Client: What part of the target does this antibody Fv cover?

Consultant: The target is a DUF5519 family protein from Gammaproteobacteria, possibly just one domain of it. The surface in question combines strands and loops, with charged and aromatic side chains close together. All structures and outcomes here are computed, and none comes from an assay.

Client: The target sequence is: MAKLRKKLITELEKISGVDIHLWRPDRDFMVIDYKGKEIAHFHGNNEIDIRLSPEFVKKEGLVQAPNRIGHLNRKNGGTWLVCRFTRESHLAEVKRLVNVAIELR

The starting Fv is: VH: QVQLQQPGAELVKPGTSMKLSCKASGYTFTEYDMHWVKQRPGQGLEWIGMIIPKYDDIKYNENFKSKATLTVDKSSSTAYMQFSSLTSEDSAVYYCVREYYDKELKISVMAYWGQGTTLTVSS VL: DIVLTQSPASLAVSLGQRATISCRASESLLYRGKNYLHWYQQKPGQPPKLLIFRASTLQSGIPVRFSGSGSRTDFTLTINPVEADDVATYYCHQSFKGPSTFGSGTKLEIK

A model of the two together, with the target as the first chain:
Amino acid sequence: MAKLRKKLITELEKISGVDIHLWRPDRDFMVIDYKGKEIAHFHGNNEIDIRLSPEFVKKEGLVQAPNRIGHLNRKNGGTWLVCRFTRESHLAEVKRLVNVAIELR
Amino acid sequence: QVQLQQPGAELVKPGTSMKLSCKASGYTFTEYDMHWVKQRPGQGLEWIGMIIPKYDDIKYNENFKSKATLTVDKSSSTAYMQFSSLTSEDSAVYYCVREYYDKELKISVMAYWGQGTTLTVSS
Amino acid sequence: DIVLTQSPASLAVSLGQRATISCRASESLLYRGKNYLHWYQQKPGQPPKLLIFRASTLQSGIPVRFSGSGSRTDFTLTINPVEADDVATYYCHQSFKGPSTFGSGTKLEIK
Repeated sequence: MAKLRKKLITELEKISGVDIHLWRPDRDFMVIDYKGKEIAHFHGNNEIDIRLSPEFVKKEGLVQAPNRIGHLNRKNGGTWLVCRFTRESHLAEVKRLVNVAIELR
Repeated sequence: QVQLQQPGAELVKPGTSMKLSCKASGYTFTEYDMHWVKQRPGQGLEWIGMIIPKYDDIKYNENFKSKATLTVDKSSSTAYMQFSSLTSEDSAVYYCVREYYDKELKISVMAYWGQGTTLTVSS
Repeated sequence: DIVLTQSPASLAVSLGQRATISCRASESLLYRGKNYLHWYQQKPGQPPKLLIFRASTLQSGIPVRFSGSGSRTDFTLTINPVEADDVATYYCHQSFKGPSTFGSGTKLEIK
């Protein structure tokens, strides 16, 4: 469980402009910033919420057909994708989505 | 100006349930986290848990998970703590506390305290 | 859970003298160059009041006679000089790991 999150963090920290840190350490709340702005955050060891855009959500049809590892947060206008990663095979898609969030910046 | 309004005192019987309120004003309710803290008479402070309105998330001290349920009503800017089955050990002052948050200093700290509700559980 | 051990439990200090209060954490509170240890003052009938955050940063509006020092596991609150208004109980608090925890308090009195 913590092994997958640690591996993902190690890989994402290599991206220029990405900073990953505990925002509120007392609850293990870890955020991913790109050039000073939050693009994602972890909920525990196996969930990552990724900030997309209304345009991307519409273009990819995510309201009608959830991503294979995640679903839109039904609150807050639906631009945050809630992803679970419980296997190493999930990490490639998480990394792709984080790069999408970077490109949407 | 940040204000957290709590009832001053509540007297209840053991075995009942009770809901304490904390009405927030002077800021945008959903932009800041709020904590709940217990203080028994003449004793120290215990962190109960917190509400993270931005992410619709709640964190609990494990010791309080079976005793208390934290909720919010965003439309009224009010946080609640619901007790299950009160005992004399629940008699205490209960504070709601809003965080002070500074992105550049990278800090979140409990800074804005309500006046507290004195809960007395008496047979 | 991180345990915070405060000493002494009570302290009597003459007006104008220095008061020193210790807080020891059961594990390091240092993360990315910052110590997640905070100090509060509580007077009878009042909620706690934040004095110092991140070990040594003085909260706005707090007199400079309050200072904090230390790192990792050993932290100190210093009040110098002590004034009559400082009669209170002082708590340390950590926000590094959940559940966040408080020290047991140090009661300051004027002798």

Numbering is sequential along each chain. The first candidate has aspartate in place of VL Ser100, in CDR-L3. How does it fare?

Consultant: Predicted binding is reduced. Neither it nor the starting design has a reliable placement on the target, so no contacts explain the drop. The starting design stays the parent, meaning the best so far, on which each candidate is built.

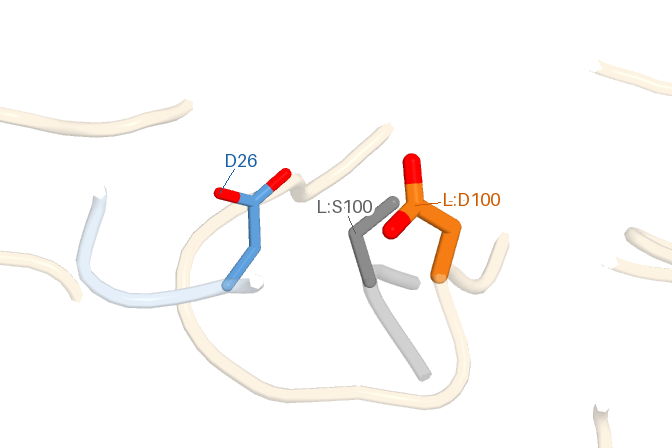
Aspartate in place of VL Ser100 near target Asp26, with the old side chain gray, the new one orange and target residues blue. In every panel, a dashed line is a polar contact in that particular model; the text goes by what most predictions agree on, which may be fewer bonds.

Client: What about tyrosine in place of both VH Met50 and VH Lys59, in CDR-H2, with histidine in place of VL Lys97, in CDR-L3?

Consultant: The set is expected to hurt. It adds aromatic rings and removes two positive charges, but the pose remains uncertain, and no single mutation can be blamed.

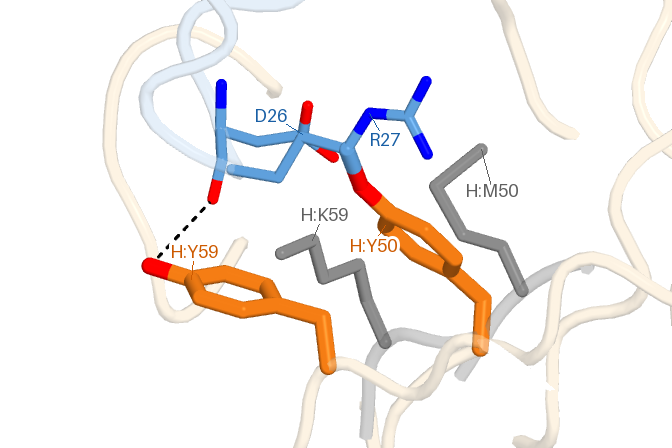
Tyrosines in place of VH Met50 and VH Lys59, with target Asp26 and Arg27.

Client: And glutamate in place of VH Ile52, in CDR-H2, with threonine in place of VH Ser108 and VL Ser95, in the two CDR3 loops?

Consultant: Predicted binding falls. The new charge and added methyl groups yield no dependable interface from which to read a cause.

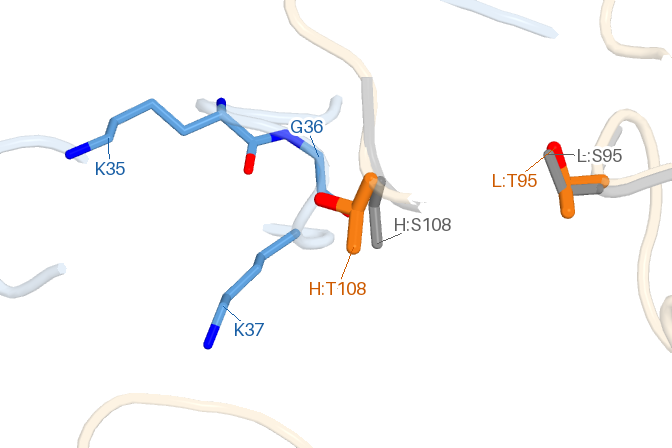
Threonines in place of VH Ser108 and VL Ser95, with target Lys35, Gly36 and Lys37.

Client: Phenylalanine in place of VH Tyr101, in CDR-H3?

Consultant: That is expected to hurt. Only a hydroxyl goes, but with the pose unresolved, its role is unknown.

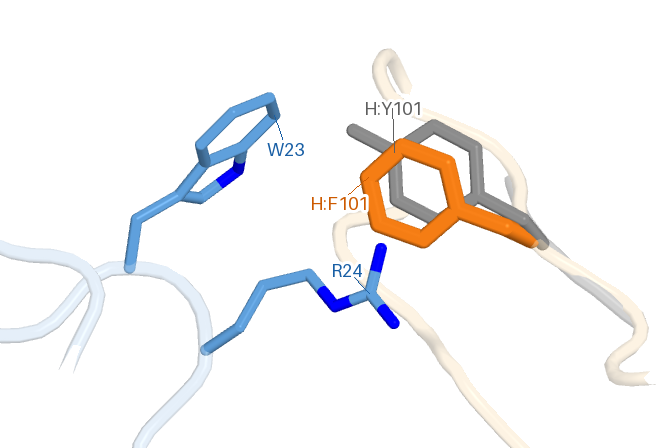
Phenylalanine in place of VH Tyr101, with target Trp23 and Arg24.

Client: How about leucine in place of VH Tyr55, in CDR-H2?

Consultant: Predicted binding is reduced. A polar ring becomes a smaller hydrophobic chain, and neither has trustworthy contacts. The starting design is still the parent.

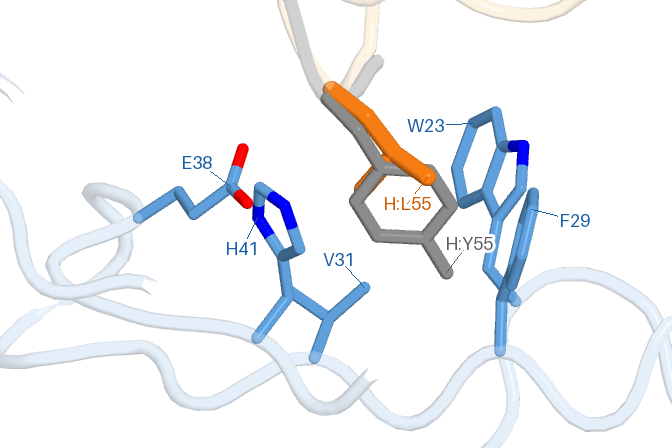
Leucine in place of VH Tyr55, with target Trp23, Phe29, Val31, Glu38 and His41.

Client: What of glutamate in place of VH Tyr32, in CDR-H1, tyrosine in place of VH Met50, and histidine in place of VL Ser100?

Consultant: Predicted binding is improved, and this becomes the parent. A defined pose emerges. VH Tyr50 lies against the target's Arg27, VL His100 hydrogen-bonds to its Asp26, and VH Glu32 has no lasting contact. A ring suits arginine's flat end, and histidine can donate a hydrogen bond to a carboxylate, whereas the aspartate tried there might repel it. Still, the three share the credit, and VH Tyr50 also appears in an earlier set that fares worse.

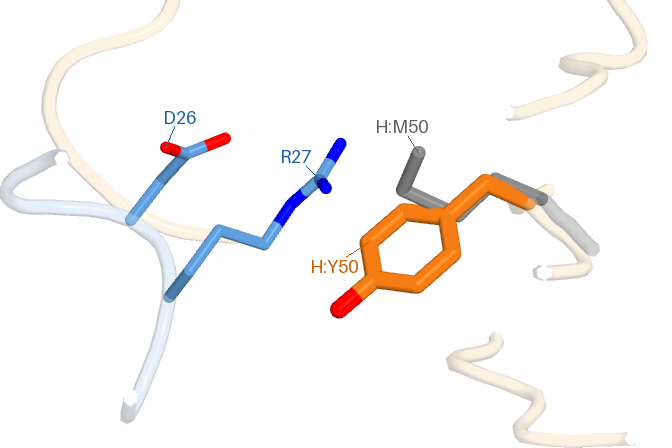
Tyrosine in place of VH Met50, with target Asp26 and Arg27.

Client: Arginine in place of VL Lys97?

Consultant: Predicted binding is essentially unchanged, so the parent stays. Both positive side chains only graze the target's Asp26, which probably makes them interchangeable.

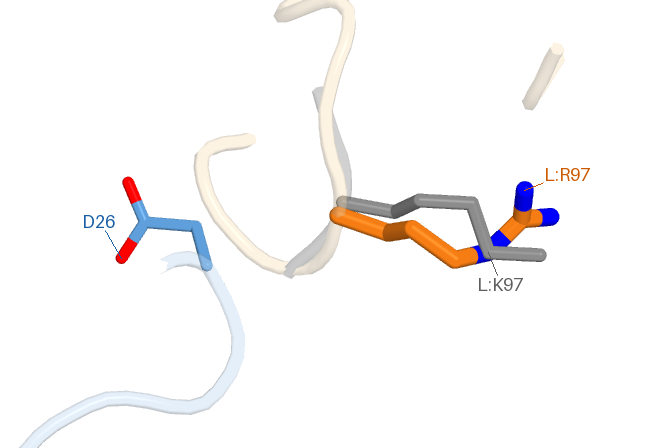
Arginine in place of VL Lys97, with target Asp26.

Client: And tyrosine in place of VL Arg32, in CDR-L1?

Consultant: This mutation is expected to hurt. The arginine forms a salt bridge with the target's Asp19 and rests against its His21. With tyrosine the pose becomes uncertain, plausibly because a neutral ring cannot replace the charge pairing.

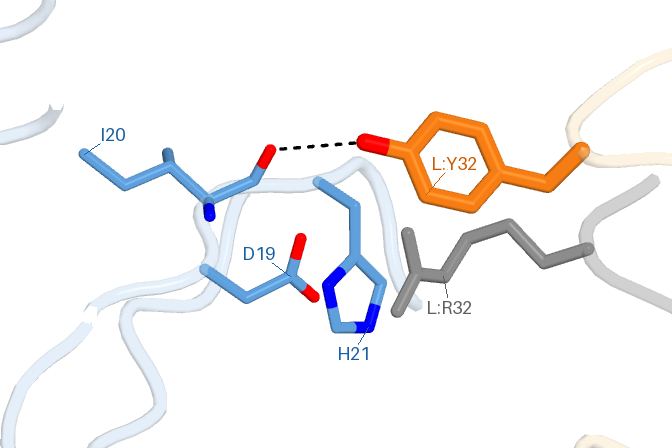
Tyrosine in place of VL Arg32, with target Asp19, Ile20 and His21.

Client: What about tryptophan in place of VH Tyr55, with phenylalanine in place of VL Tyr31 and histidine in place of VL Tyr36, both in CDR-L1?

Consultant: Predicted binding drops, and the pose is no longer dependable. In the parent, VH Tyr55 leans on the target's His43, and both VL tyrosines sit against its Pro25. VL Tyr31 also contacts the target's Leu22 and hydrogen-bonds to its backbone. Phenylalanine lacks the hydroxyl for such a bond, though either other mutation could contribute.

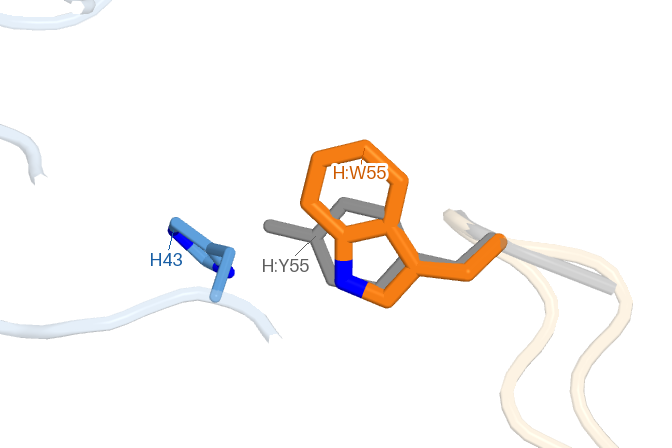
Tryptophan in place of VH Tyr55, with target His43.

Client: Phenylalanine in place of VH Asp33, in CDR-H1, with arginine in place of both VH Ser108 and VL Tyr31?

Consultant: Predicted binding is greatly reduced, with no reliable pose. VH Asp33 can no longer form its salt bridge to the target's Arg27, and the VL Tyr31 ring is gone. VH Ser108 only brushes the target's Trp23 and Arg24, so an arginine there might bring crowding and repulsion.

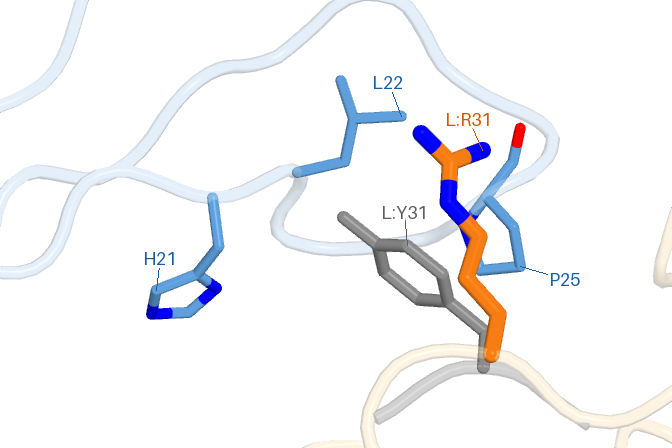
Arginine in place of VL Tyr31, with target His21, Leu22 and Pro25.

Client: Suppose methionine goes back in place of VH Tyr50, with aspartate in place of both VL Tyr31 and VL Ser95?

Consultant: Predicted binding is about level, and the parent is kept. The pose differs, however. VH Met50 scarcely reaches the target's Arg27, and neither aspartate holds a contact, so VL Tyr31's interactions vanish along with VL Ser95's light touch on the target's Arg24, Pro25 and Asp26. These losses don't explain the tie, but it suggests the two tyrosines matter only in a particular pose.

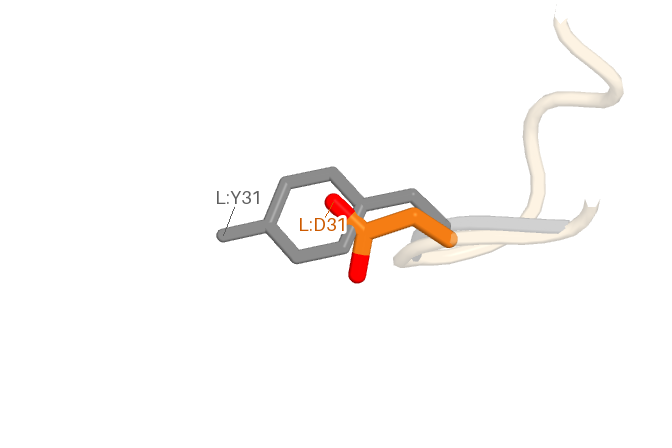
Aspartate in place of VL Tyr31, with no target residue near enough to draw.

Client: And glutamate in place of VH Asp33, with tryptophan in place of VL Tyr31?

Consultant: The pair is expected to hurt, and it leaves the pose in doubt. The charge and aromatic character survive, but both side chains grow. The salt bridge to the target's Arg27, or the fit against its Leu22 and Pro25, may depend on size.

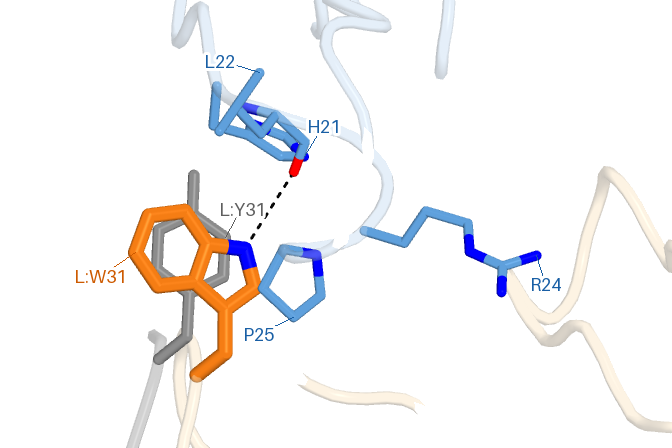
Tryptophan in place of VL Tyr31, with target His21, Leu22, Arg24 and Pro25.

Client: How about glutamate in place of VH His35, in CDR-H1, serine in place of VH Tyr50, and phenylalanine in place of VL His100?

Consultant: Predicted binding falls sharply, and no clear pose remains. Serine offers the target's Arg27 far less surface, and phenylalanine's ring cannot hydrogen-bond to its Asp26. VH His35 has only marginal contact with that arginine. Which mutation costs most is unresolved.

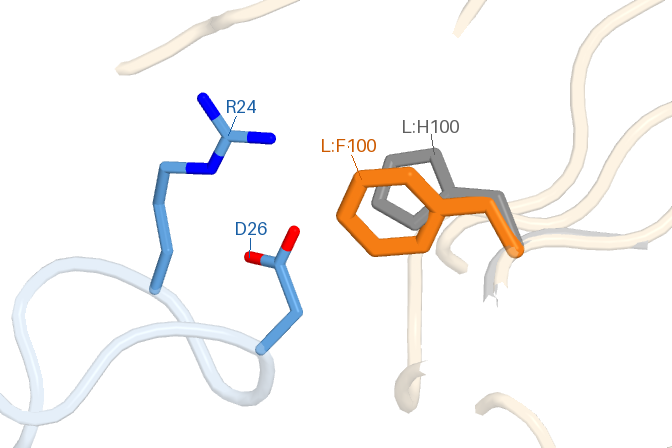
Phenylalanine in place of VL His100, with target Arg24 and Asp26.

Client: Arginine in place of VH Tyr55, with tyrosine in place of VH Lys103, in CDR-H3?

Consultant: Predicted binding is greatly improved, making this the parent. VH Lys103 has no steady partner, whereas the tyrosine nestles against the target's Trp23, Phe29 and Glu38 and hydrogen-bonds to that glutamate. A ring with a polar tip seems well suited to an aromatic patch with an acidic edge. VH Arg55 keeps the contact with the target's His43 and adds a hydrogen bond, while VH Ser108 now sits against its Trp23. Neither mutation is tested alone.

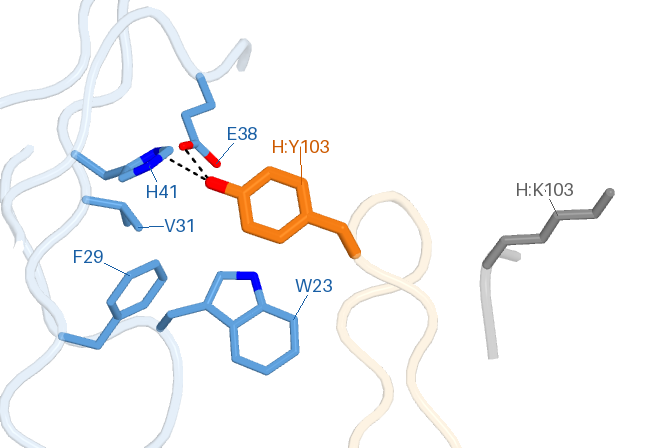
Tyrosine in place of VH Lys103, with target Trp23, Phe29, Val31, Glu38 and His41.

Client: Leucine in place of VL Gly98, in CDR-L3?

Consultant: It is expected to help, and is carried forward. Glycine hardly meets the target's Asp26, while leucine presses against it, probably filling empty space. Elsewhere, VL Arg32 gains a hydrogen bond to the target's His21, and VH Tyr50 loses one to its Arg27.

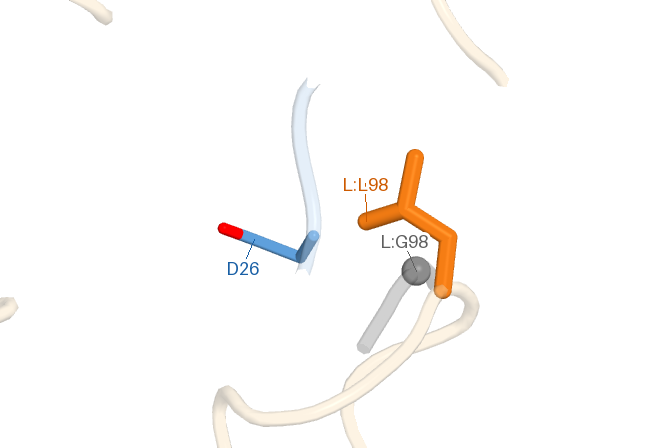
Leucine in place of VL Gly98, with target Asp26.

Client: And isoleucine in place of VL Phe96, in the same loop?

Consultant: Predicted binding holds about steady, so phenylalanine stays. Both pack against the target's Pro25, suggesting that hydrophobic bulk is enough. The VH Tyr50 hydrogen bond returns and the VL Arg32 one goes.

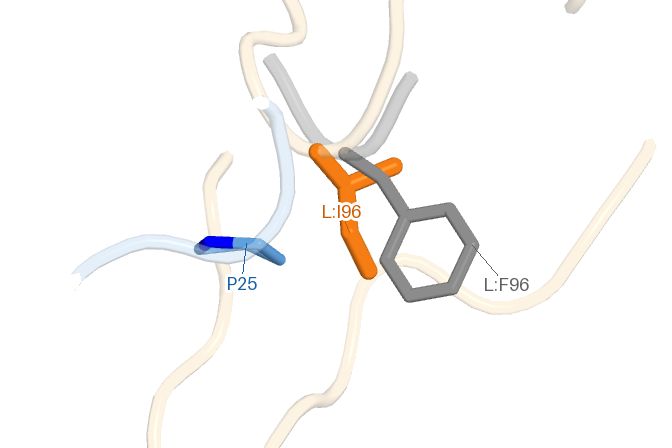
Isoleucine in place of VL Phe96, with target Pro25.

Client: Which design is best overall?

Consultant: The one carrying VH Glu32, Tyr50, Arg55 and Tyr103, with VL Leu98 and His100. Its predicted binding is far better than the start's, and its interface is modelled with confidence. Its sequence is: VH: QVQLQQPGAELVKPGTSMKLSCKASGYTFTEEDMHWVKQRPGQGLEWIGYIIPKRDDIKYNENFKSKATLTVDKSSSTAYMQFSSLTSEDSAVYYCVREYYDYELKISVMAYWGQGTTLTVSS VL: DIVLTQSPASLAVSLGQRATISCRASESLLYRGKNYLHWYQQKPGQPPKLLIFRASTLQSGIPVRFSGSGSRTDFTLTINPVEADDVATYYCHQSFKLPHTFGSGTKLEIK

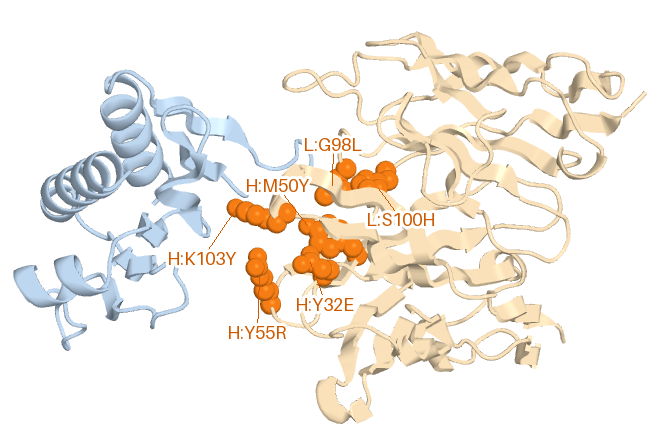
The final complex, with the target pale blue, the binder pale orange and side chains that differ from the start as orange spheres.

Client: So what does this target want from a binder?

Consultant: The predictions favor surrounding the target's loop from Trp23 to Arg27. Its Arg24 and Arg27 take salt bridges from acidic VH Asp33 and Glu99, with the VH Tyr50 ring against Arg27. Its Trp23 is met by aromatic VH Tyr101 and Tyr103, alongside VH Lys106 and the small VH Ser108, and VH Tyr103 also reaches the target's Phe29 and Glu38. VH Glu32 and Arg55 are not among the main final contacts.

The target's Pro25 suits hydrophobic surface from VL Tyr31, Tyr36 and Phe96, where isoleucine also serves. Its Asp26 pairs with a hydrogen-bond donor at VL 100 and leucine's bulk at VL 98, while its Asp19 and His21 favor the positive VL Arg32.

The predictions argue against tyrosine at VL 32 and, with less structural support, aspartate at VL 100, phenylalanine at VH 101 and leucine at VH 55. They also discourage larger side chains at VH 33 and VL 31, or a nonpolar ring at VL 100, though that evidence comes only from combined mutations.